Engineer: The target is a DUF7668 domain-containing protein from Alphaproteobacteria: MLTTDVETTIRRIIVAVSMGDYRSAFAEVGQSRCSAEDLSRAISDYGRAFSAPPFDDWDVVAVGNEVGREWSVRAPLWSQSEGGRSDLELRLTVVEVDGATSIELDDILVA

The starting nanobody is: EVQLVESGGGLVQAGGSLRLSCVASGIDIELTYMAWYRQPPGNERDWVATIANGKILYADSVKGRFTVSRDNAKNTLYLQMNSLEPEDTATYYCWDILNEIWGQGTLVTVSS

In silico complex, binder last:
Amino acid sequence: MLTTDVETTIRRIIVAVSMGDYRSAFAEVGQSRCSAEDLSRAISDYGRAFSAPPFDDWDVVAVGNEVGREWSVRAPLWSQSEGGRSDLELRLTVVEVDGATSIELDDILVA
Amino acid sequence: EVQLVESGGGLVQAGGSLRLSCVASGIDIELTYMAWYRQPPGNERDWVATIANGKILYADSVKGRFTVSRDNAKNTLYLQMNSLEPEDTATYYCWDILNEIWGQGTLVTVSS
Repeated sequence: MLTTDVETTIRRIIVAVSMGDYRSAFAEVGQSRCSAEDLSRAISDYGRAFSAPPFDDWDVVAVGNEVGREWSVRAPLWSQSEGGRSDLELRLTVVEVDGATSIELDDILVA
Repeated sequence: EVQLVESGGGLVQAGGSLRLSCVASGIDIELTYMAWYRQPPGNERDWVATIANGKILYADSVKGRFTVSRDNAKNTLYLQMNSLEPEDTATYYCWDILNEIWGQGTLVTVSS
């Protein structure tokens, strides 16, 4: 189960990417396997404007490993023009080591 | 306790203007991400605009007509709505994205 602080950070990342503010998104992660160009290309190729996620159902899925120290996270972007949730999602990894948490941005892809 | 209170709604003729306010307490609006949403009668909430990290993004339907601003000293977010159309009729909500707090809403009615 992700902590509230981690969930808040993930919300910051989703909103920043949705706004095309990739610098702010990268500031929230410990490392990224995606460049700003990768994110820009995925969003441009998708061809729709994005919005903030809905307040009561942001549809983020987090799956922890058996030890409970690593979480695979799928975080969809939300499109104003497709009636809400898009098929485009961020893939993140959350790692907890000795009480410290780090977030890695792994990919952006159509699920 | 975090609270958001919208005000400034009312009845206005098409082509008119209104300025909505969202006063926050219990949080500093400069330190969170804020949005405006609206709910037309009988419909779901629609996104209007987001302000985050000094940047503002608008829904296509309001671009050029609506402007978001904030007054950090008053802890208040504003929505200036110009060239209003009947389709802008809705209850307008401000939303603290990071803390997941909605205001109670203010009704805007645009008559032809």

With each chain numbered sequentially, without antibody numbering, where do they meet?

Analyst: The site spans the target's helical residues T8, R11, R12, V15, M19 and S24, and its loop residues D21, F50 to D56 and Q80. The binder reaches it with all three CDRs and framework residues Y37, W47 and W102. Every structure and binding outcome here is a computed prediction, with nothing measured.

Engineer: Each trial is compared with the baseline, the best design so far. What does L57M do in the binder's CDR2?

Analyst: L57 rests against target M19. With methionine, predicted affinity rises, and this becomes the baseline. M57 keeps M19 and adds target F50, probably because its longer, flexible chain reaches more nonpolar surface.

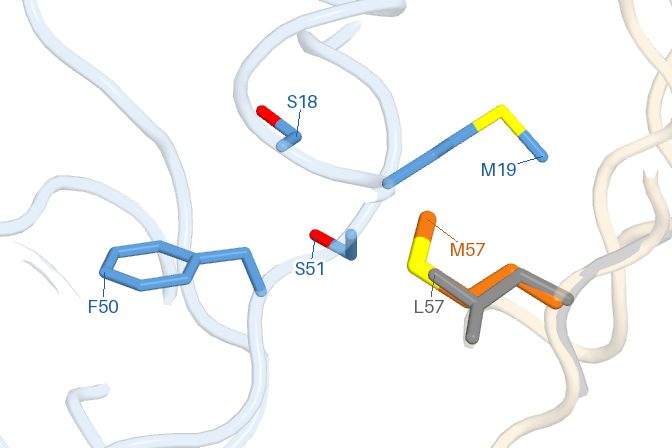
L57M near target S18, M19, F50 and S51, with the old side chain gray, the new one orange and target residues blue. The close-ups each come from a single predicted structure, whose polar contacts are dashed; only those that persist from model to model count as bonds in the text.

Engineer: How about L98Y/E100L in CDR3?

Analyst: L98 lies against target T8, R11 and R12, and E100 forms a salt bridge with R11. The modelled interaction gets much weaker, so the baseline stands. Y98 touches R12 and makes a backbone hydrogen bond to R11, but leaves T8. L100 touches R11 without a salt bridge, and binder K55 loses its own to target D21. The ring may fit poorly, though the pair hides which replacement is responsible.

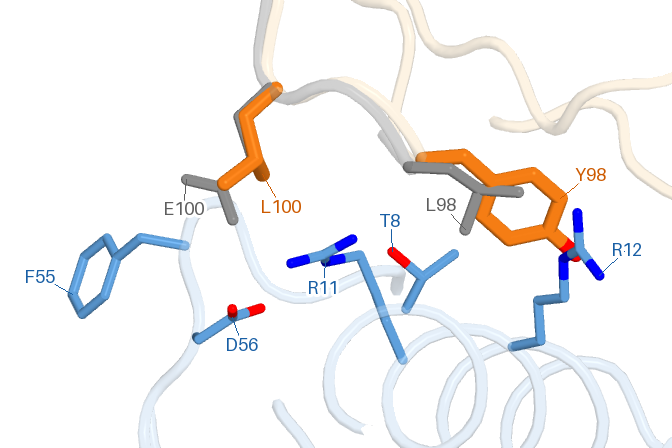
L98Y/E100L beside target T8, R11, R12, F55 and D56.

Engineer: What happens with A52F in CDR2?

Analyst: Binder A52 only grazes target V15 and M19. Predicted affinity falls sharply, and alanine stays. The ring finds little to hold, while binder N53 loses its hydrogen bond to target S24 and binder Y33 leaves target R12. The bulk seems to displace neighboring contacts.

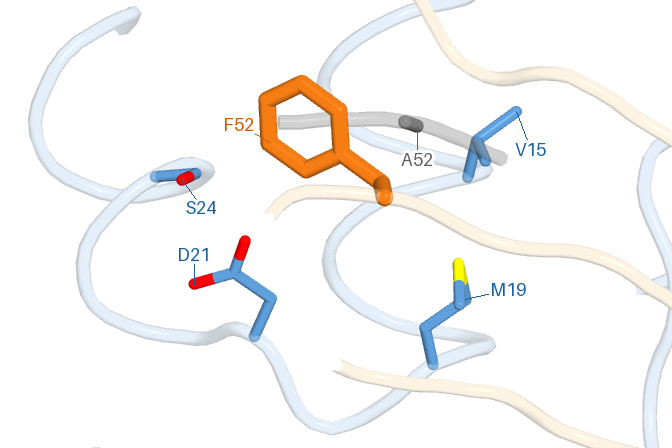
A52F with target V15, M19, D21 and S24.

Engineer: And L98I on its own?

Analyst: It replaces the leucine spanning target T8, R11 and R12, and comes out far behind in the prediction, so leucine stays. I98 retains only R12. Isoleucine is equally hydrophobic but branches nearer the backbone, which suggests that shape matters here.

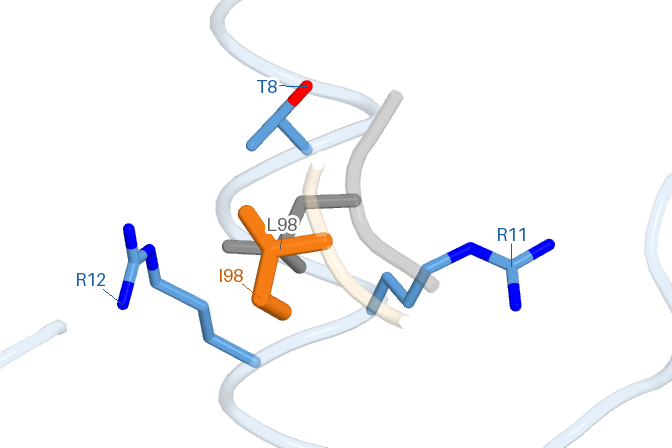
L98I beside target T8, R11 and R12.

Engineer: What about A52G?

Analyst: That removes the methyl group brushing target V15 and M19. Predicted affinity decreases greatly, and the baseline holds. Binder K55 loses its salt bridge to target D21, and binder L98 leaves target T8. Since phenylalanine also fares badly, alanine may be small enough to fit while keeping the loop steadier than glycine does.

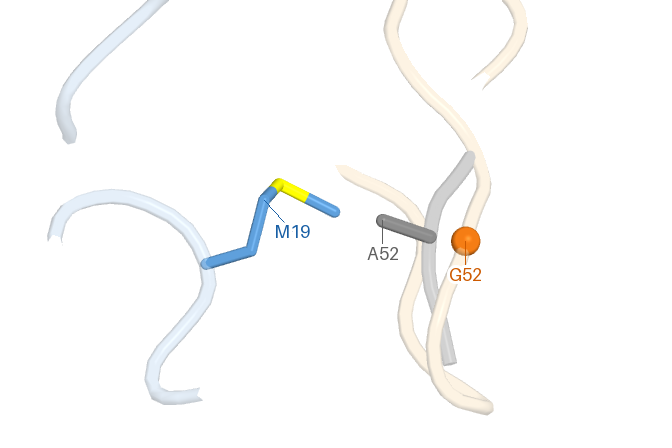
A52G near target M19, with the old binder laid onto the new pose.

Engineer: How does T50Y/N53S fare in CDR2?

Analyst: Binder T50 lightly touches target V15, M19 and A52, and N53 hydrogen bonds to target S24. The modelled interaction gets far weaker, and both replacements are dropped. There is no reliable placement of the binder to read contacts from. Crowding by tyrosine is plausible but unproven.

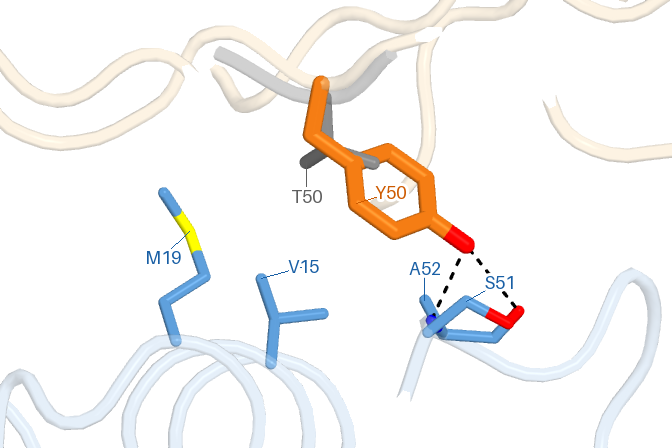
T50Y with target V15, M19, S51 and A52.

Engineer: What does Y33F/L98D do?

Analyst: Y33, in CDR1, sits against target R12 and V15, and L98 against T8, R11 and R12. Predicted affinity increases, and both enter the baseline. F33 keeps the same partners without the hydroxyl. D98 stays against T8, makes backbone hydrogen bonds to T8 and R11, and forms a salt bridge with R12. An acid should suit those arginines, but neither replacement can take the credit alone.

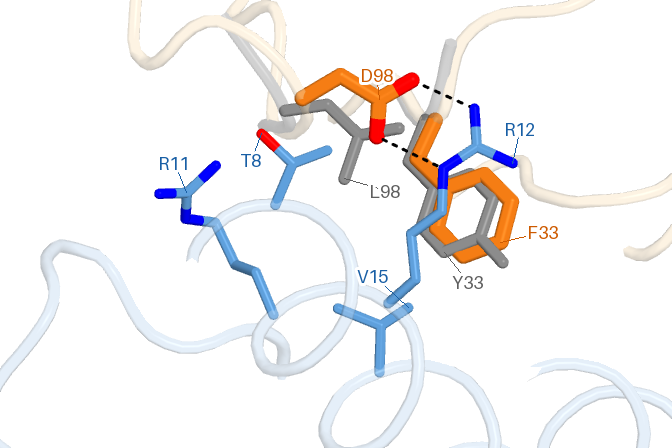
Y33F/L98D among target T8, R11, R12 and V15.

Engineer: And N99S, next door in CDR3?

Analyst: N99 makes only glancing contact with target R11. The variant comes out behind in the prediction, so asparagine remains. S99 has no consistent target contact. So small a difference hardly explains the result, though asparagine might help shape the loop.

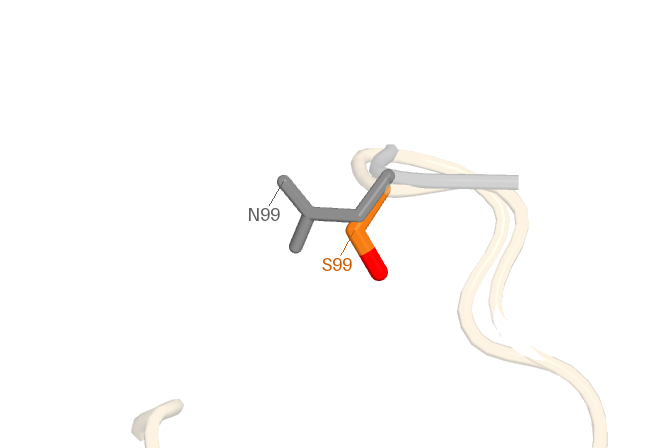
N99S, with no target residue close enough to be drawn.

Engineer: What if E100R reverses the charge?

Analyst: E100 touches target R11 and forms a salt bridge with it, but also lies near the like-charged target D56. Predicted affinity is essentially unchanged, and the baseline stays. R100 bridges to D56 and lies against R11, apparently trading one mix of attraction and repulsion for another.

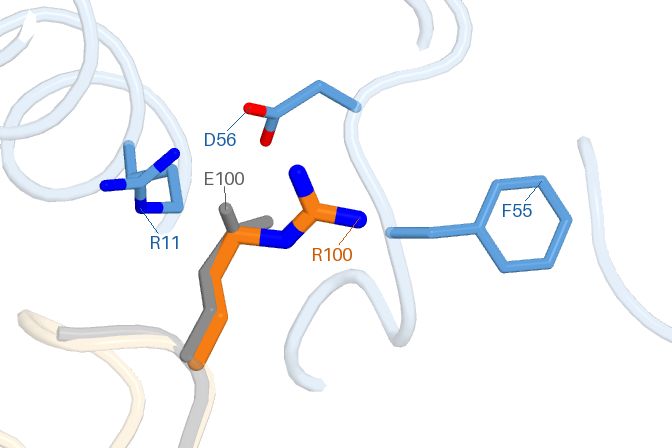
E100R beside target R11, F55 and D56.

Engineer: And E100L alone?

Analyst: It replaces that same glutamate between target R11 and D56. The modelled interaction gets stronger, and L100 joins the baseline. Leucine still lies against R11, and binder M57 gains target S51. A neutral chain probably uses the arginine's nonpolar stem while avoiding repulsion from either neighbor. This casts suspicion on L98Y in the earlier pair, although the background differs.

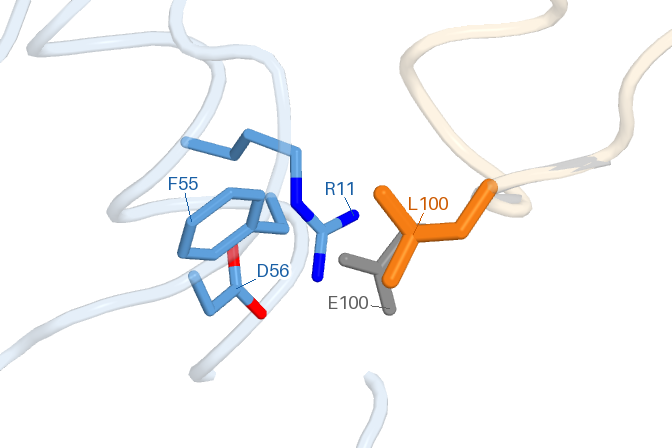
E100L beside target R11, F55 and D56.

Engineer: How about L31Y/D98K?

Analyst: L31, in CDR1, makes a backbone hydrogen bond to target R12, while D98 engages T8, R11 and R12. Predicted affinity falls steeply, and neither is kept. The model cannot settle on a complex. Lysine beside two arginines is a likely problem, but the tyrosine could contribute.

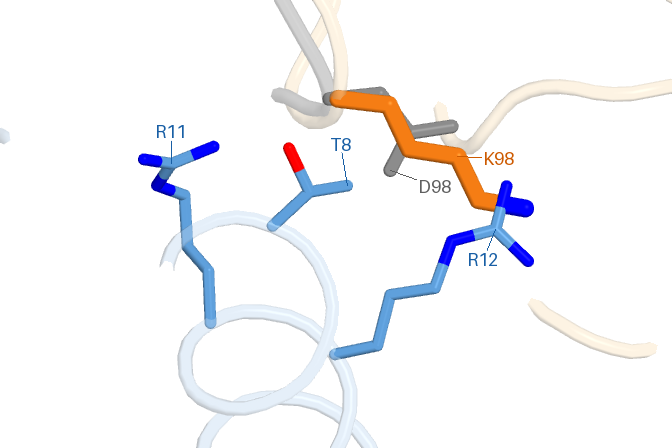
D98K near target T8, R11 and R12, with the variant laid onto the earlier design's pose.

Engineer: What does I56L do in CDR2?

Analyst: I56 just brushes target M19. The variant comes out about level in the prediction, leaving the baseline as it is. L56 is equally peripheral, so the branching probably matters little.

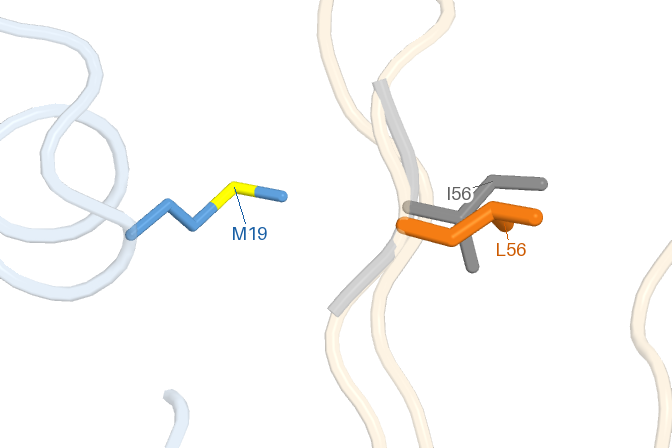
I56L near target M19.

Engineer: And D98S?

Analyst: D98 has its salt bridge to target R12 and its contacts with T8 and R11. Predicted affinity decreases sharply, so aspartate stays. No dependable pose emerges. Serine may fall short because it offers neither aspartate's charge nor leucine's nonpolar surface.

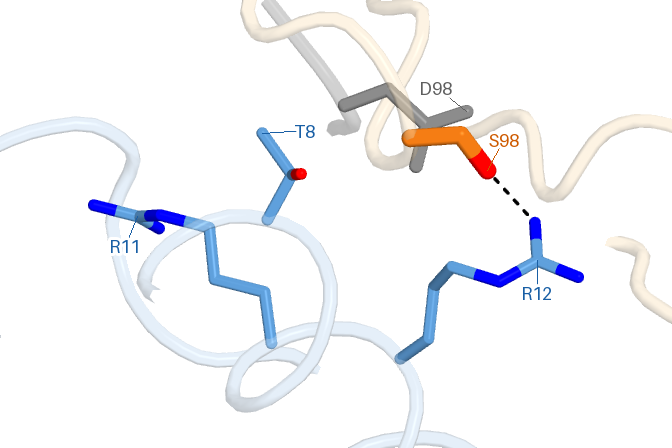
D98S beside target T8, R11 and R12.

Engineer: What about L31D/M57L/W95Y/D98L together?

Analyst: L31 has its backbone bond to target R12, and M57 now touches target S18, M19 and S51. W95, in CDR3, rests on target P53 and P54, and D98 engages T8, R11 and R12. The combination comes out ahead in the prediction and becomes the baseline.

Y95 lies against P54 and hydrogen bonds to its backbone. L98 covers T8, R11 and R12, keeping the backbone bond to R11. D31 only skims R12, and L57 keeps just M19. Binder T50, I97 and W102 gain target M19, A52 and P54 respectively, while binder N53 loses its bond to S24. A closer fit to the proline loop may explain the gain, but the individual contributions are unresolved.

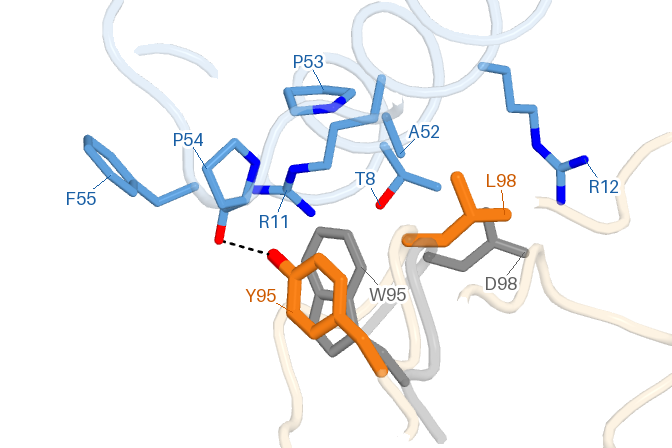
W95Y/D98L with target T8, R11, R12, A52, P53, P54 and F55.

Engineer: What does Y95F do?

Analyst: It removes the hydroxyl from the tyrosine bonded to target P54's backbone. The modelled interaction gets much weaker, and tyrosine stays. F95 shifts to target F55 without that bond, and binder I97 and L98 lose target V15 and R11 respectively. The hydroxyl probably anchors the ring and helps position CDR3.

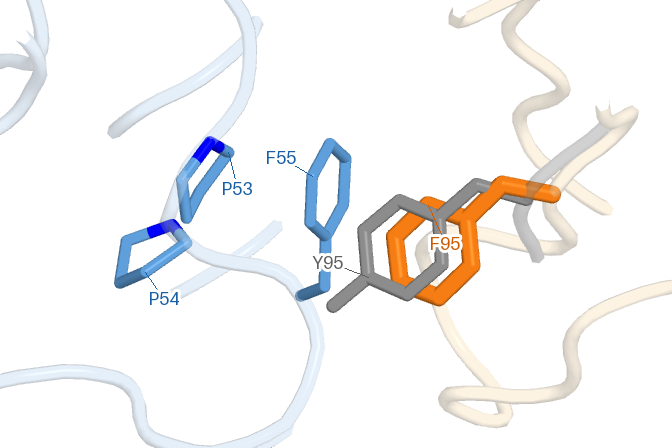
Y95F beside target P53, P54 and F55.

Engineer: How does N53Y/L100N fare?

Analyst: N53 is now only loosely near target A16, D21 and S24, and L100 rests on target R11. Predicted affinity falls a long way, so the baseline holds. Y53 touches A16 and S24 and bonds to target R12's backbone, but N100 barely reaches R11. Binder Y95's bond moves from target P54 to F55, and binder T50 leaves target M19. The new contacts seem to cost established ones, and either replacement could be responsible.

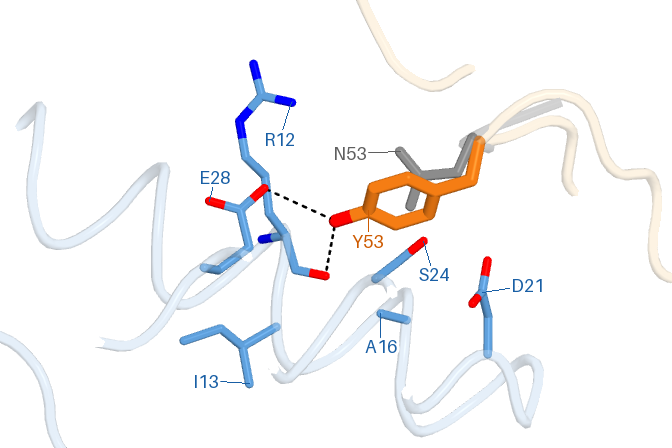
N53Y with target R12, I13, A16, D21, S24 and E28.

Engineer: And F33P/N53S?

Analyst: F33 covers target R12 and V15, and N53 has those faint contacts around target D21. The pair comes out well behind in the prediction and is discarded. P33 retains only V15. S53 hydrogen bonds to D21, but binder K55 loses its salt bridge there. Losing the ring or that bridge could each hurt, and the pair doesn't separate them.

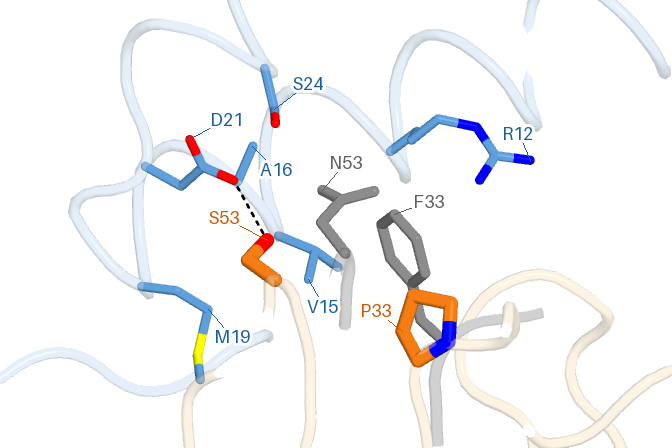
F33P/N53S with target R12, V15, A16, M19, D21 and S24.

Engineer: What about Y95V?

Analyst: Y95 both touches target P54 and bonds to its backbone. Predicted affinity decreases greatly, and tyrosine is retained. V95 makes no lasting target contact, and binder I97 again leaves target V15. Valine seems too short to reach the loop.

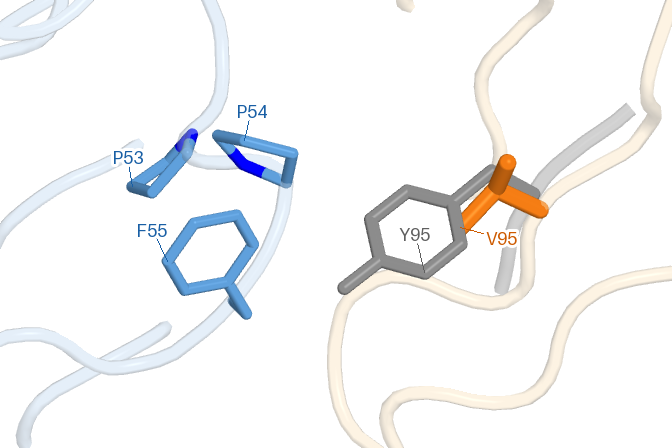
Y95V near target P53, P54 and F55.

Engineer: Which design is best overall?

Analyst: The baseline set by the four simultaneous replacements: EVQLVESGGGLVQAGGSLRLSCVASGIDIEDTFMAWYRQPPGNERDWVATIANGKILYADSVKGRFTVSRDNAKNTLYLQMNSLEPEDTATYYCYDILNLIWGQGTLVTVSS

It differs from the start by L31D/Y33F/W95Y/E100L, since positions 57 and 98 return to leucine. Its predicted affinity is far higher than the start's, and its interface is modelled with confidence.

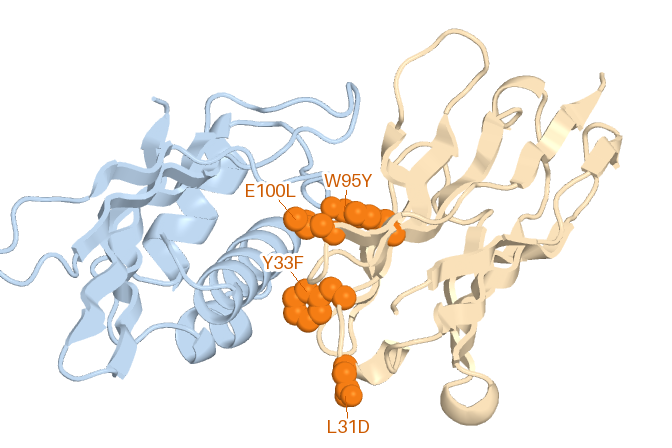
The whole final complex, with the target pale blue, the binder pale orange and side chains that differ from the start as orange spheres.

Engineer: So what does this target want from a binder?

Analyst: The predictions favor nonpolar cover along the helix, held by a few polar anchors. Binder position 33 carries an aromatic ring over target R12 and V15. Position 98 takes leucine or aspartate, both of which reach target T8 as well as the arginines, and position 100 does better with leucine than with either charge tried. At the proline loop, they favor tyrosine at 95, bonded to target P54's backbone and supported by binder Y37 and W102. Binder T50 and L57 cover target M19, K55 pairs with target D21, I97 meets target V15 and A52, and W47 and D60 hold target Q80.

They disfavor phenylalanine or valine at binder position 95, isoleucine or serine at 98, serine at 99, and glycine or phenylalanine in place of the alanine at 52. Tyrosine or lysine at 98, proline at 33 and tyrosine at 50 or 53 also look risky, though that evidence comes only from paired replacements.